# Mutating a nanobody against a bacterial ferredoxin

Target, a bacterial ferredoxin: MALVITSACIDVKDGACTKVCPVDCIYEGGRMFYIHPVECVECGLCETICPVDAIAYDDELTPEMLPFATINRDYFSDAVTRLGEPGGWSVETTTTLDHPTVSDWQANGQEKPQT

Starting nanobody, numbered sequentially along the chain: EVQLVESGGGVVQPGGSLRLSCAASGFTVSDYPLYWYRQAAGIERELIASIVEDDLIAYVKSVKGRFTISRDNSENTMYLQMNSLRAEDTGLYYCAKSLTPAGLRRRGRGRLNYYWGQGTLVTVSS

The predicted pose of the binder on its target:
Amino acid sequence: MALVITSACIDVKDGACTKVCPVDCIYEGGRMFYIHPVECVECGLCETICPVDAIAYDDELTPEMLPFATINRDYFSDAVTRLGEPGGWSVETTTTLDHPTVSDWQANGQEKPQT
Amino acid sequence: EVQLVESGGGVVQPGGSLRLSCAASGFTVSDYPLYWYRQAAGIERELIASIVEDDLIAYVKSVKGRFTISRDNSENTMYLQMNSLRAEDTGLYYCAKSLTPAGLRRRGRGRLNYYWGQGTLVTVSS
């Protein structure tokens, strides 16, 4: 089990979750943060501190949140960032890359493409 | 030399309260993220609360609203006020200090790399 960052984080990126995570398993992408599902120890601190309620347990996701379990996991794959299992966030892992679904996301009122 | 000494554990009935203390030496409590963990018999330690700054405090869902973490910088001591105690709160309670100072994000390791106290036992039973 792990926690999952969902669409409410897109273009918000509050960051309190990164500061409280005891294992630094929350990684910064362009439009949102992503939780590494293997590195996560399921402590839940990030879920309780998030001011926009963007974070949920992977077994408590609503149907609209379910794709984000895959999005958080696939962010670390060769198809997106190729980070694999870095062993915790560091400055070398910070990037402006996002999962393609997040890059194309328009739920926060932004349309793609735009000038 | 870094040391953390927990105290304040004891036996209490369900619904009762206890206040745990974590006396620190070898570092200043306000400079580092601090944590409370607990360990029930036969299971791994679980994180229950963190204080990164006086205004950046987080709790796990099972204790939020019942437990309050704080620190007294003049006494170099962290506290955990535990109210509305339940049988499932029984366990050995540890305080822990991060290796990384508050406000800094450094190269992480993805593991629990802390200084630990020896623990104080909390028993909630009727």

All structures and binding effects here were computed rather than measured, and may be mistaken.

## Round 1: Y35N + R105I

In the starting design, the first reference, Y35 in CDR1 grazed the target's V20 and P22, while R105 in CDR3 lay against target W89. The pair of mutations was predicted to impair binding. The variant could not be placed reliably, so its contacts offered no explanation.

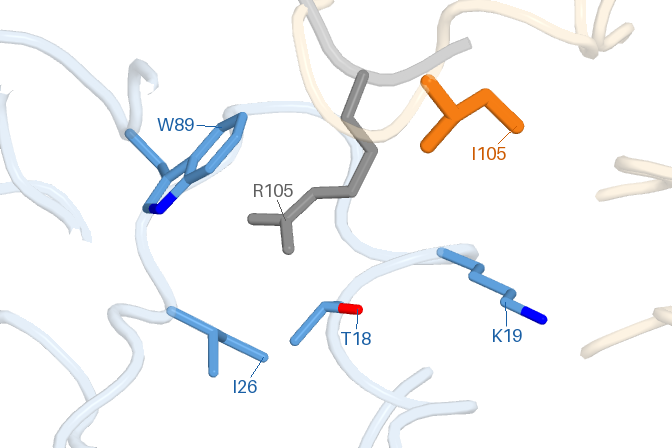
R105I overlaid on the reference pose, with the old side chain gray, the new one orange, and target T18, K19, I26 and W89 blue. Dashes in these pictures mark polar contacts in a single prediction; the description keeps to bonds found in a majority of the models.

## Round 2: R107H + G110A + Y114R

These mutations all fell in CDR3, where R107 brushed target W89 and S90, G110 made a backbone hydrogen bond with target G87, and Y114 bonded to the backbone of target P22. Predicted binding was about the same, and the reference stayed. None of the new residues held a steady contact, suggesting that the old interactions contributed little here.

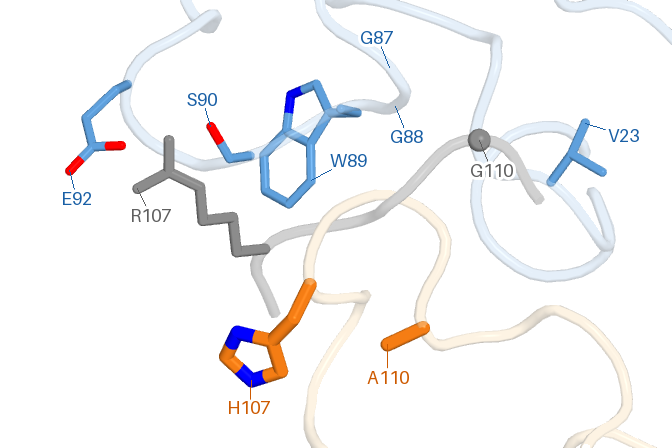
R107H and G110A with target V23, G87, W89 and S90.

## Round 3: R107E + G110A

G110A was tried again, now with a charge reversal at R107, on the fringe of target W89 and S90. The calculation showed no real preference, and neither mutation was kept. Both positions again lost their contacts at no apparent cost.

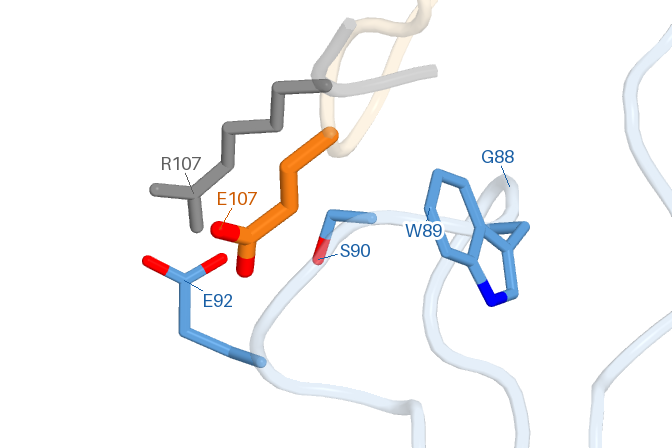
R107E with target G88, W89, S90 and E92.

## Round 4: A58V + R105F + R107I

A58 in CDR2 nestled among the target's helical residues V20, L45 and I49, while both arginines lay by target W89. This variant was strongly disfavored by the calculation. No dependable pose emerged. A branched valine may have crowded a site that suited a single methyl group, although the loss of two positive charges against an acidic target could also have mattered.

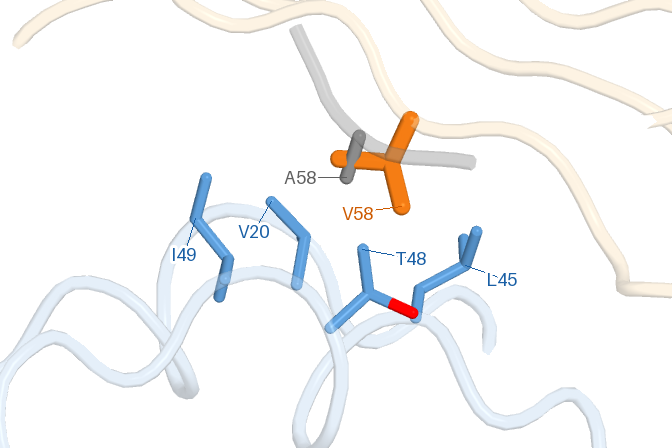
A58V with target V20, L45, T48 and I49.

## Round 5: Y35L + Y59I

Two tyrosines became aliphatic: Y35, lightly touching target V20 and P22, and Y59 in CDR2, whose backbone hydrogen-bonded to target T48. Predicted binding was much weaker, and the binding mode became uncertain. A backbone bond needs no particular side chain, so the rings may instead have been shaping the nanobody's binding face.

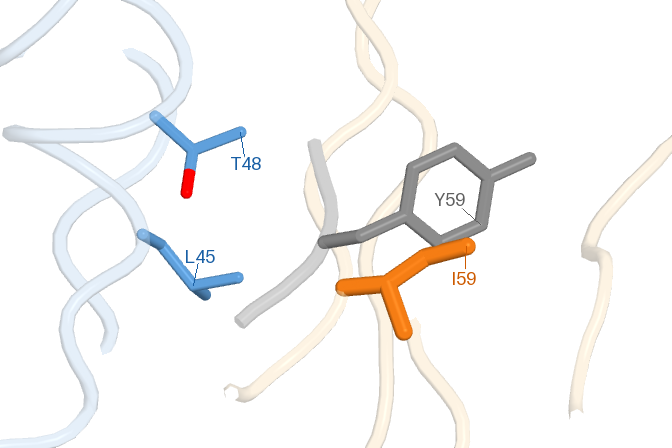
Y59I with target L45 and T48.

## Round 6: I57A + R107E

I57 in CDR2 only skimmed target I49, as R107 did target W89 and S90. The modelled interface improved, and this variant became the reference. A57 kept the same marginal contact, while E107 sat near target E92, a normally repulsive pairing. The contacts did not explain the gain. Round 3 hinted that I57A was responsible, but it was never tested alone.

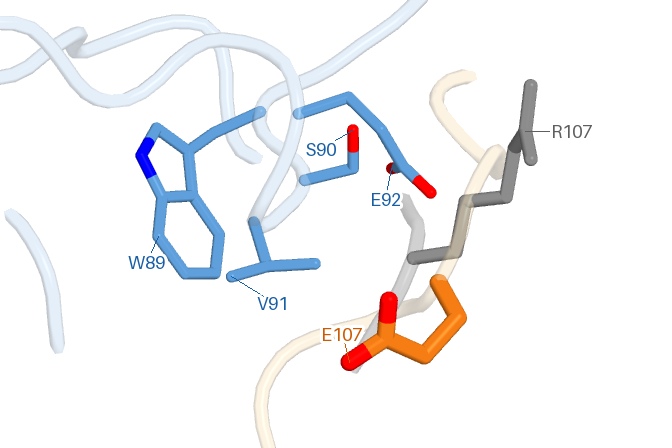
R107E with target W89, S90, V91 and E92.

## Round 7: A58L + R105Y + L112I

A58 faced the target's V20, L45 and I49, R105 rested on its W89, and L112 in CDR3 covered its P22 and V23. The variant ranked far lower and had no trustworthy pose. As in round 4, crowding at position 58 was a plausible cause, though not an isolated one.

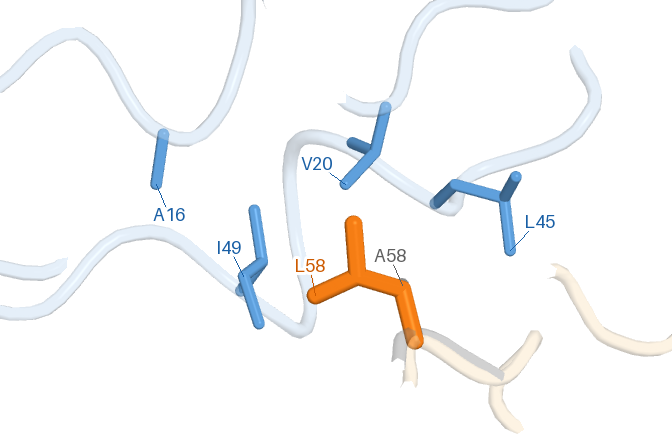
A58L overlaid on the reference pose, with target A16, V20, L45 and I49.

## Round 8: S50W + V52F + A57I + G110Y

In CDR2, S50 grazed target V20 and L45, V52 pressed on target K19 and V20, and A57 brushed target I49. G110 held its backbone bond with target G87. The mutations were predicted to impair binding severely. No convincing complex was found, perhaps because three new aromatic rings could not fit between surfaces already close together.

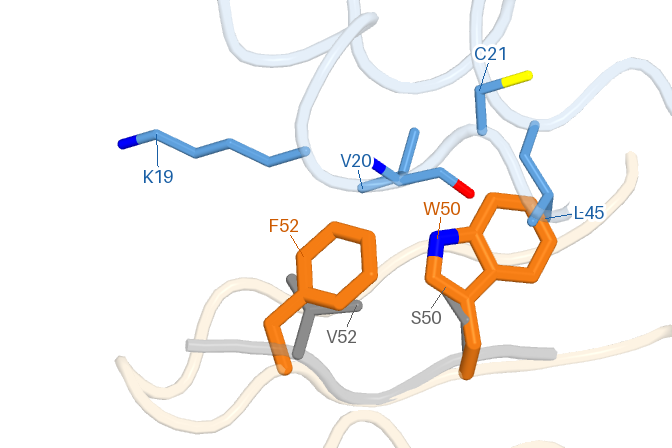
V52F and S50W overlaid on the reference pose, with target K19, V20, C21 and L45.

## Round 9: A58M + R105L + G110N + L112I

This round altered A58 on the target's helical patch, along with R105, G110 and L112, which met target W89, G87 and the P22–V23 pair respectively. The calculation heavily disfavored the set and left the pose unresolved. Even flexible methionine had now fared poorly at position 58, consistent with a size limit, although every such variant also changed R105.

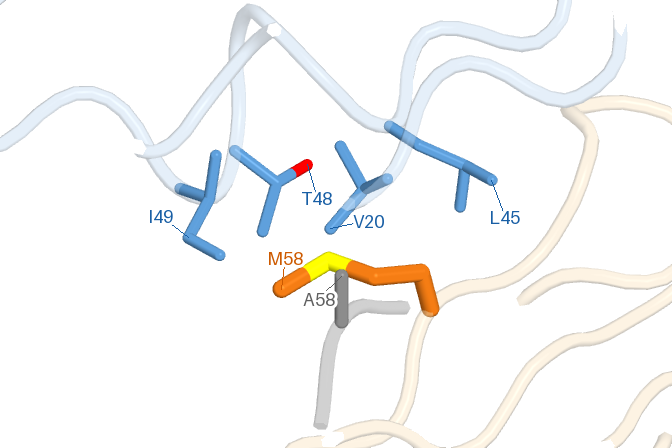
A58M with target V20, L45, T48 and I49.

## Round 10: E53D + R105L + Y114L

E53 in CDR2 formed a salt bridge with target K19, R105 lay on target W89, and Y114 bonded to the backbone of target P22. The variant ranked about level with the reference, which was retained. D53 and L114 had no steady partners, but L105 still covered W89, and binder R111 gained a salt bridge with target D24 that may have offset the losses. R105L alone was therefore an unlikely explanation for round 9.

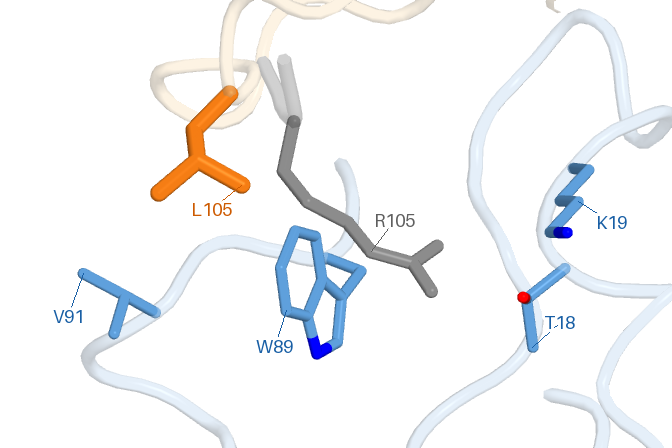
R105L with target T18, K19, W89 and V91.

## Round 11: T100I + R109S + G110A

Within CDR3, T100 had no steady target contact, R109 skimmed target G87, and G110 bonded to that residue's backbone. Predicted binding was stronger, and all three mutations entered the reference. A110 kept the bond and added packing against target V23, E39 and G87, while I100 and S109 gained nothing. The added methyl may have filled a small gap, but it had made no such contacts in rounds 2 and 3, so any benefit probably depended on the surrounding sequence.

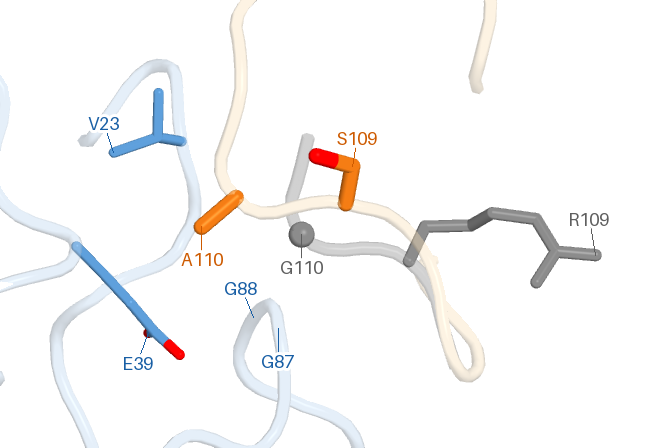
G110A and R109S with target V23, E39, G87 and G88.

## Round 12: Y59I + R105T + R106N + A110I

In the new reference, R105 formed a salt bridge with target D24 and R106 grazed target S90. Y59 still bonded to target T48, and A110 sat against target V23, E39 and G87. The modelled interface deteriorated with these mutations. I59 kept its backbone bond, T105 lay on target W89, and the N106 backbone bonded to D24, but the salt bridge was gone and I110 had disengaged. Those losses apparently outweighed the gains, including new packing by binder V60 and R111.

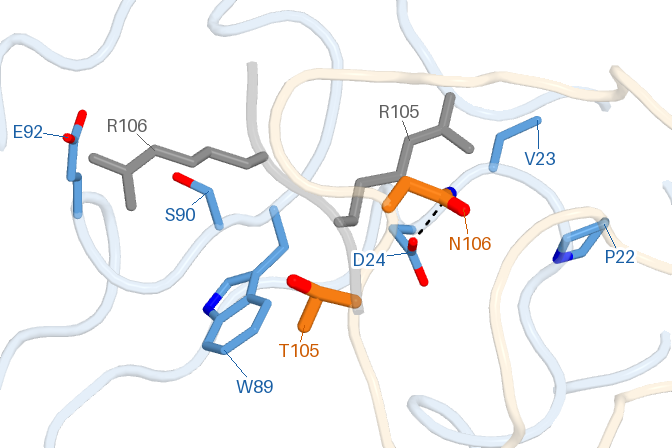
R105T and R106N with target V23, D24, W89 and S90.

## Round 13: G103L + R105D + R106Y + G108F

G103 had no steady partner, R105 paired with target D24, R106 brushed target S90, and G108 skirted target P86 to G88. This CDR3 variant ranked lower. Of the new residues only F108 reached the target, faintly at G87, and binder E53 lost its packing on target K19. Aspartate would be expected to repel D24, and replacing two glycines may have restricted the loop.

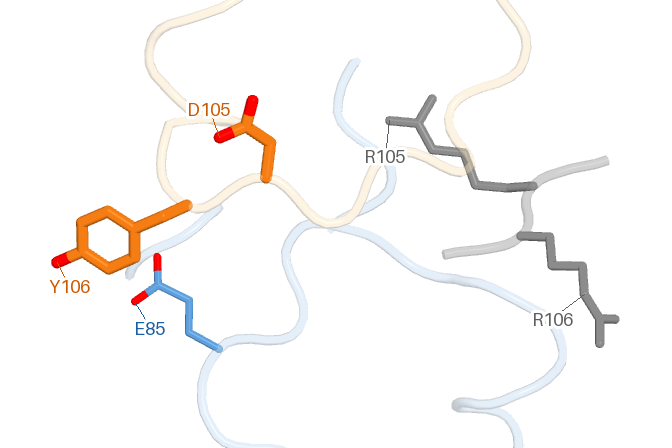
R105D and R106Y with target E85, the reference binder overlaid on the new pose.

## Round 14: A57I + I100T + S109L + A110G

Three reversions accompanied S109L. A57 and S109 lightly touched target I49 and G87 respectively, I100 had no steady contact, and A110 lay against target V23, E39 and G87. The combination was disfavored by the calculation. G110 traded that packing and the G87 bond for a backbone bond with V23, while binder V52 and E53 came off target K19. This supported the earlier gains collectively without singling one out.

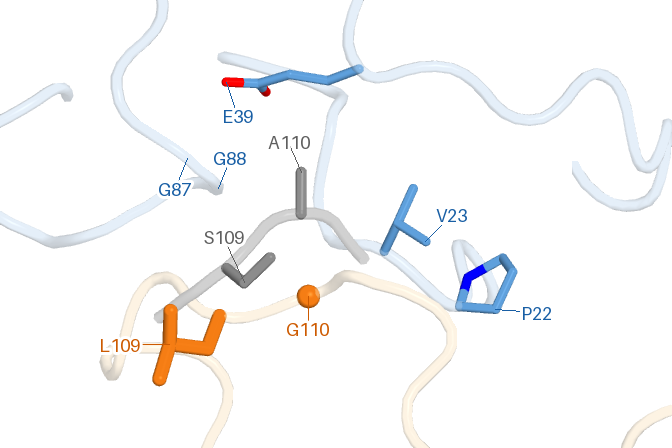
A110G and S109L with target V23, E39, G87 and G88.

## Round 15: Y35F + Y59F

Only two hydroxyls were removed, from Y35, now resting on target P22, and from Y59, bonded through its backbone to target T48. Predicted binding weakened. Both phenylalanines preserved those contacts, but CDR3 rearranged: A110 lost its bond with target G87, while R106 reached target W89 and Y114 bonded to the P22 backbone. One or both hydroxyls may have helped organize the nanobody itself.

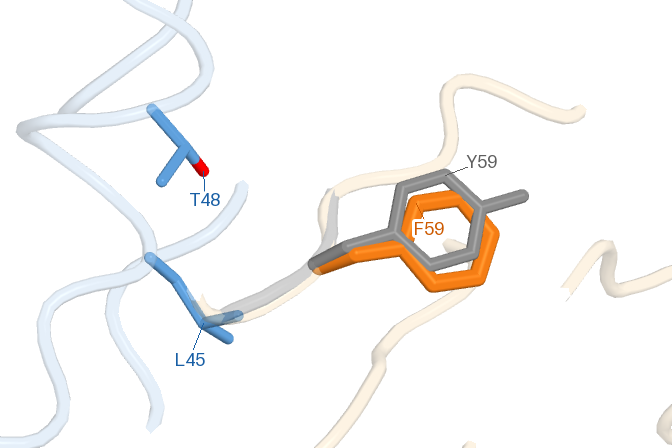
Y59F with target L45 and T48.

## Round 16: Y35I + V52W + R106K + S109L

Y35 lay on target P22 and V52 on target K19 and V20, while R106 and S109 grazed target S90 and G87 respectively. The modelled interface deteriorated sharply. W52 spread across target K19 to P22, but the pose shifted, I35 scarcely reached P22, and K106 and L109 had no steady partners. Binder E53, A58 and A110 also lost interactions. The bulky indole may have won its contacts by displacing the rest of the binding face.

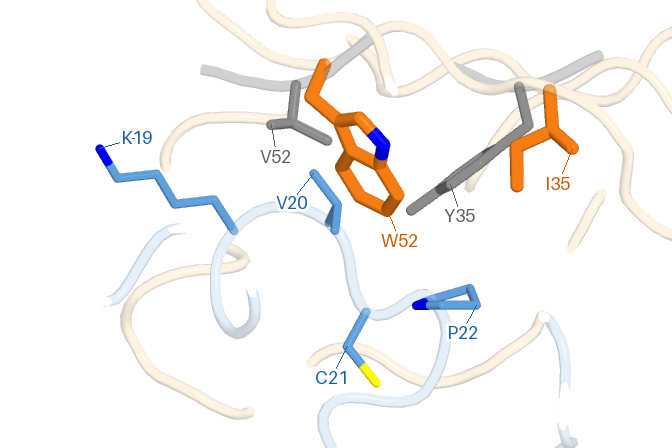
V52W and Y35I with target K19, V20, C21 and P22.

## Round 17: A102I + G103S + E107R + L112F

A102 and G103 had no steady target contacts, E107 sat near the like charge of target E92, and L112 covered target P22 and V23. These mutations were predicted to improve binding and were all kept. The restored R107 formed a salt bridge with E92, and F112 covered the same patch as the leucine, while I102 and S103 remained unengaged. Binder R105 and R106 gained hydrogen bonds to the backbones of target C21 and V91, and R106 settled on target W89, although binder V52 left target V20. Charge complementarity and an aromatic ring against proline were both plausible contributors, but their shares could not be separated.

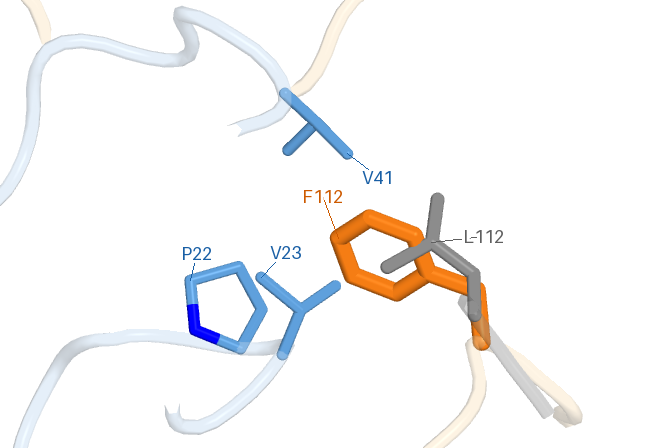
L112F with target P22, V23 and V41.

## The final design: I57A + T100I + A102I + G103S + R109S + G110A + L112F

The round 17 variant was the best overall, with a confidently modelled interface and far stronger predicted binding than the start.

Final sequence: EVQLVESGGGVVQPGGSLRLSCAASGFTVSDYPLYWYRQAAGIERELIASIVEDDLAAYVKSVKGRFTISRDNSENTMYLQMNSLRAEDTGLYYCAKSLIPISLRRRGSARFNYYWGQGTLVTVSS

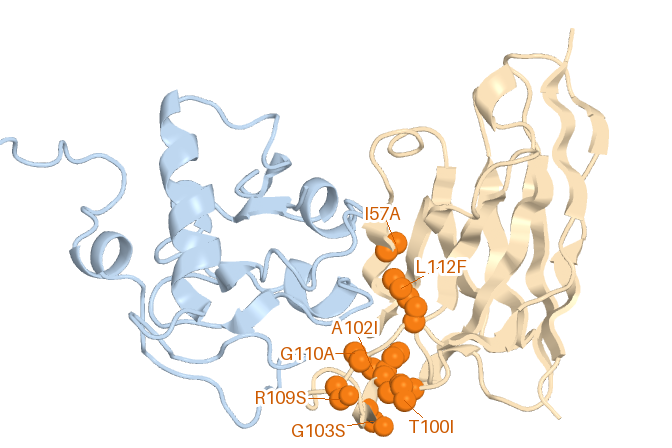
The final complex, with the target pale blue, the binder pale orange, and side chains that differ from the start as orange spheres.

## What the predictions favored

Against the target's helices, the predictions favored a compact hydrophobic face. Binder A58 sat among target V20, L45 and I49, flanked by binder L47 and L56, while binder V52 and E53 lay on target K19. The binder's Y59 backbone and K64 bonded to target T48, and its K61 paired with target E47 and E60.

Against the target's loops, they favored a CDR3 with arginines facing acids: R105 at target D24 and R107 at target E92. Binder R106 and G108 made backbone bonds with target V91 and W89. A small alanine at 110 suited the surface by target V23, and a large hydrophobe at 112, phenylalanine in the best design, suited target P22 and V23.

The calculations argued against enlarging binder A58, putting aromatics at 50 or 52, going beyond alanine at 110, or giving up R105 once it had paired with target D24. Every variant that replaced Y35 or Y59 also ranked lower. Because mutations always came in groups, each of these preferences remained an inference.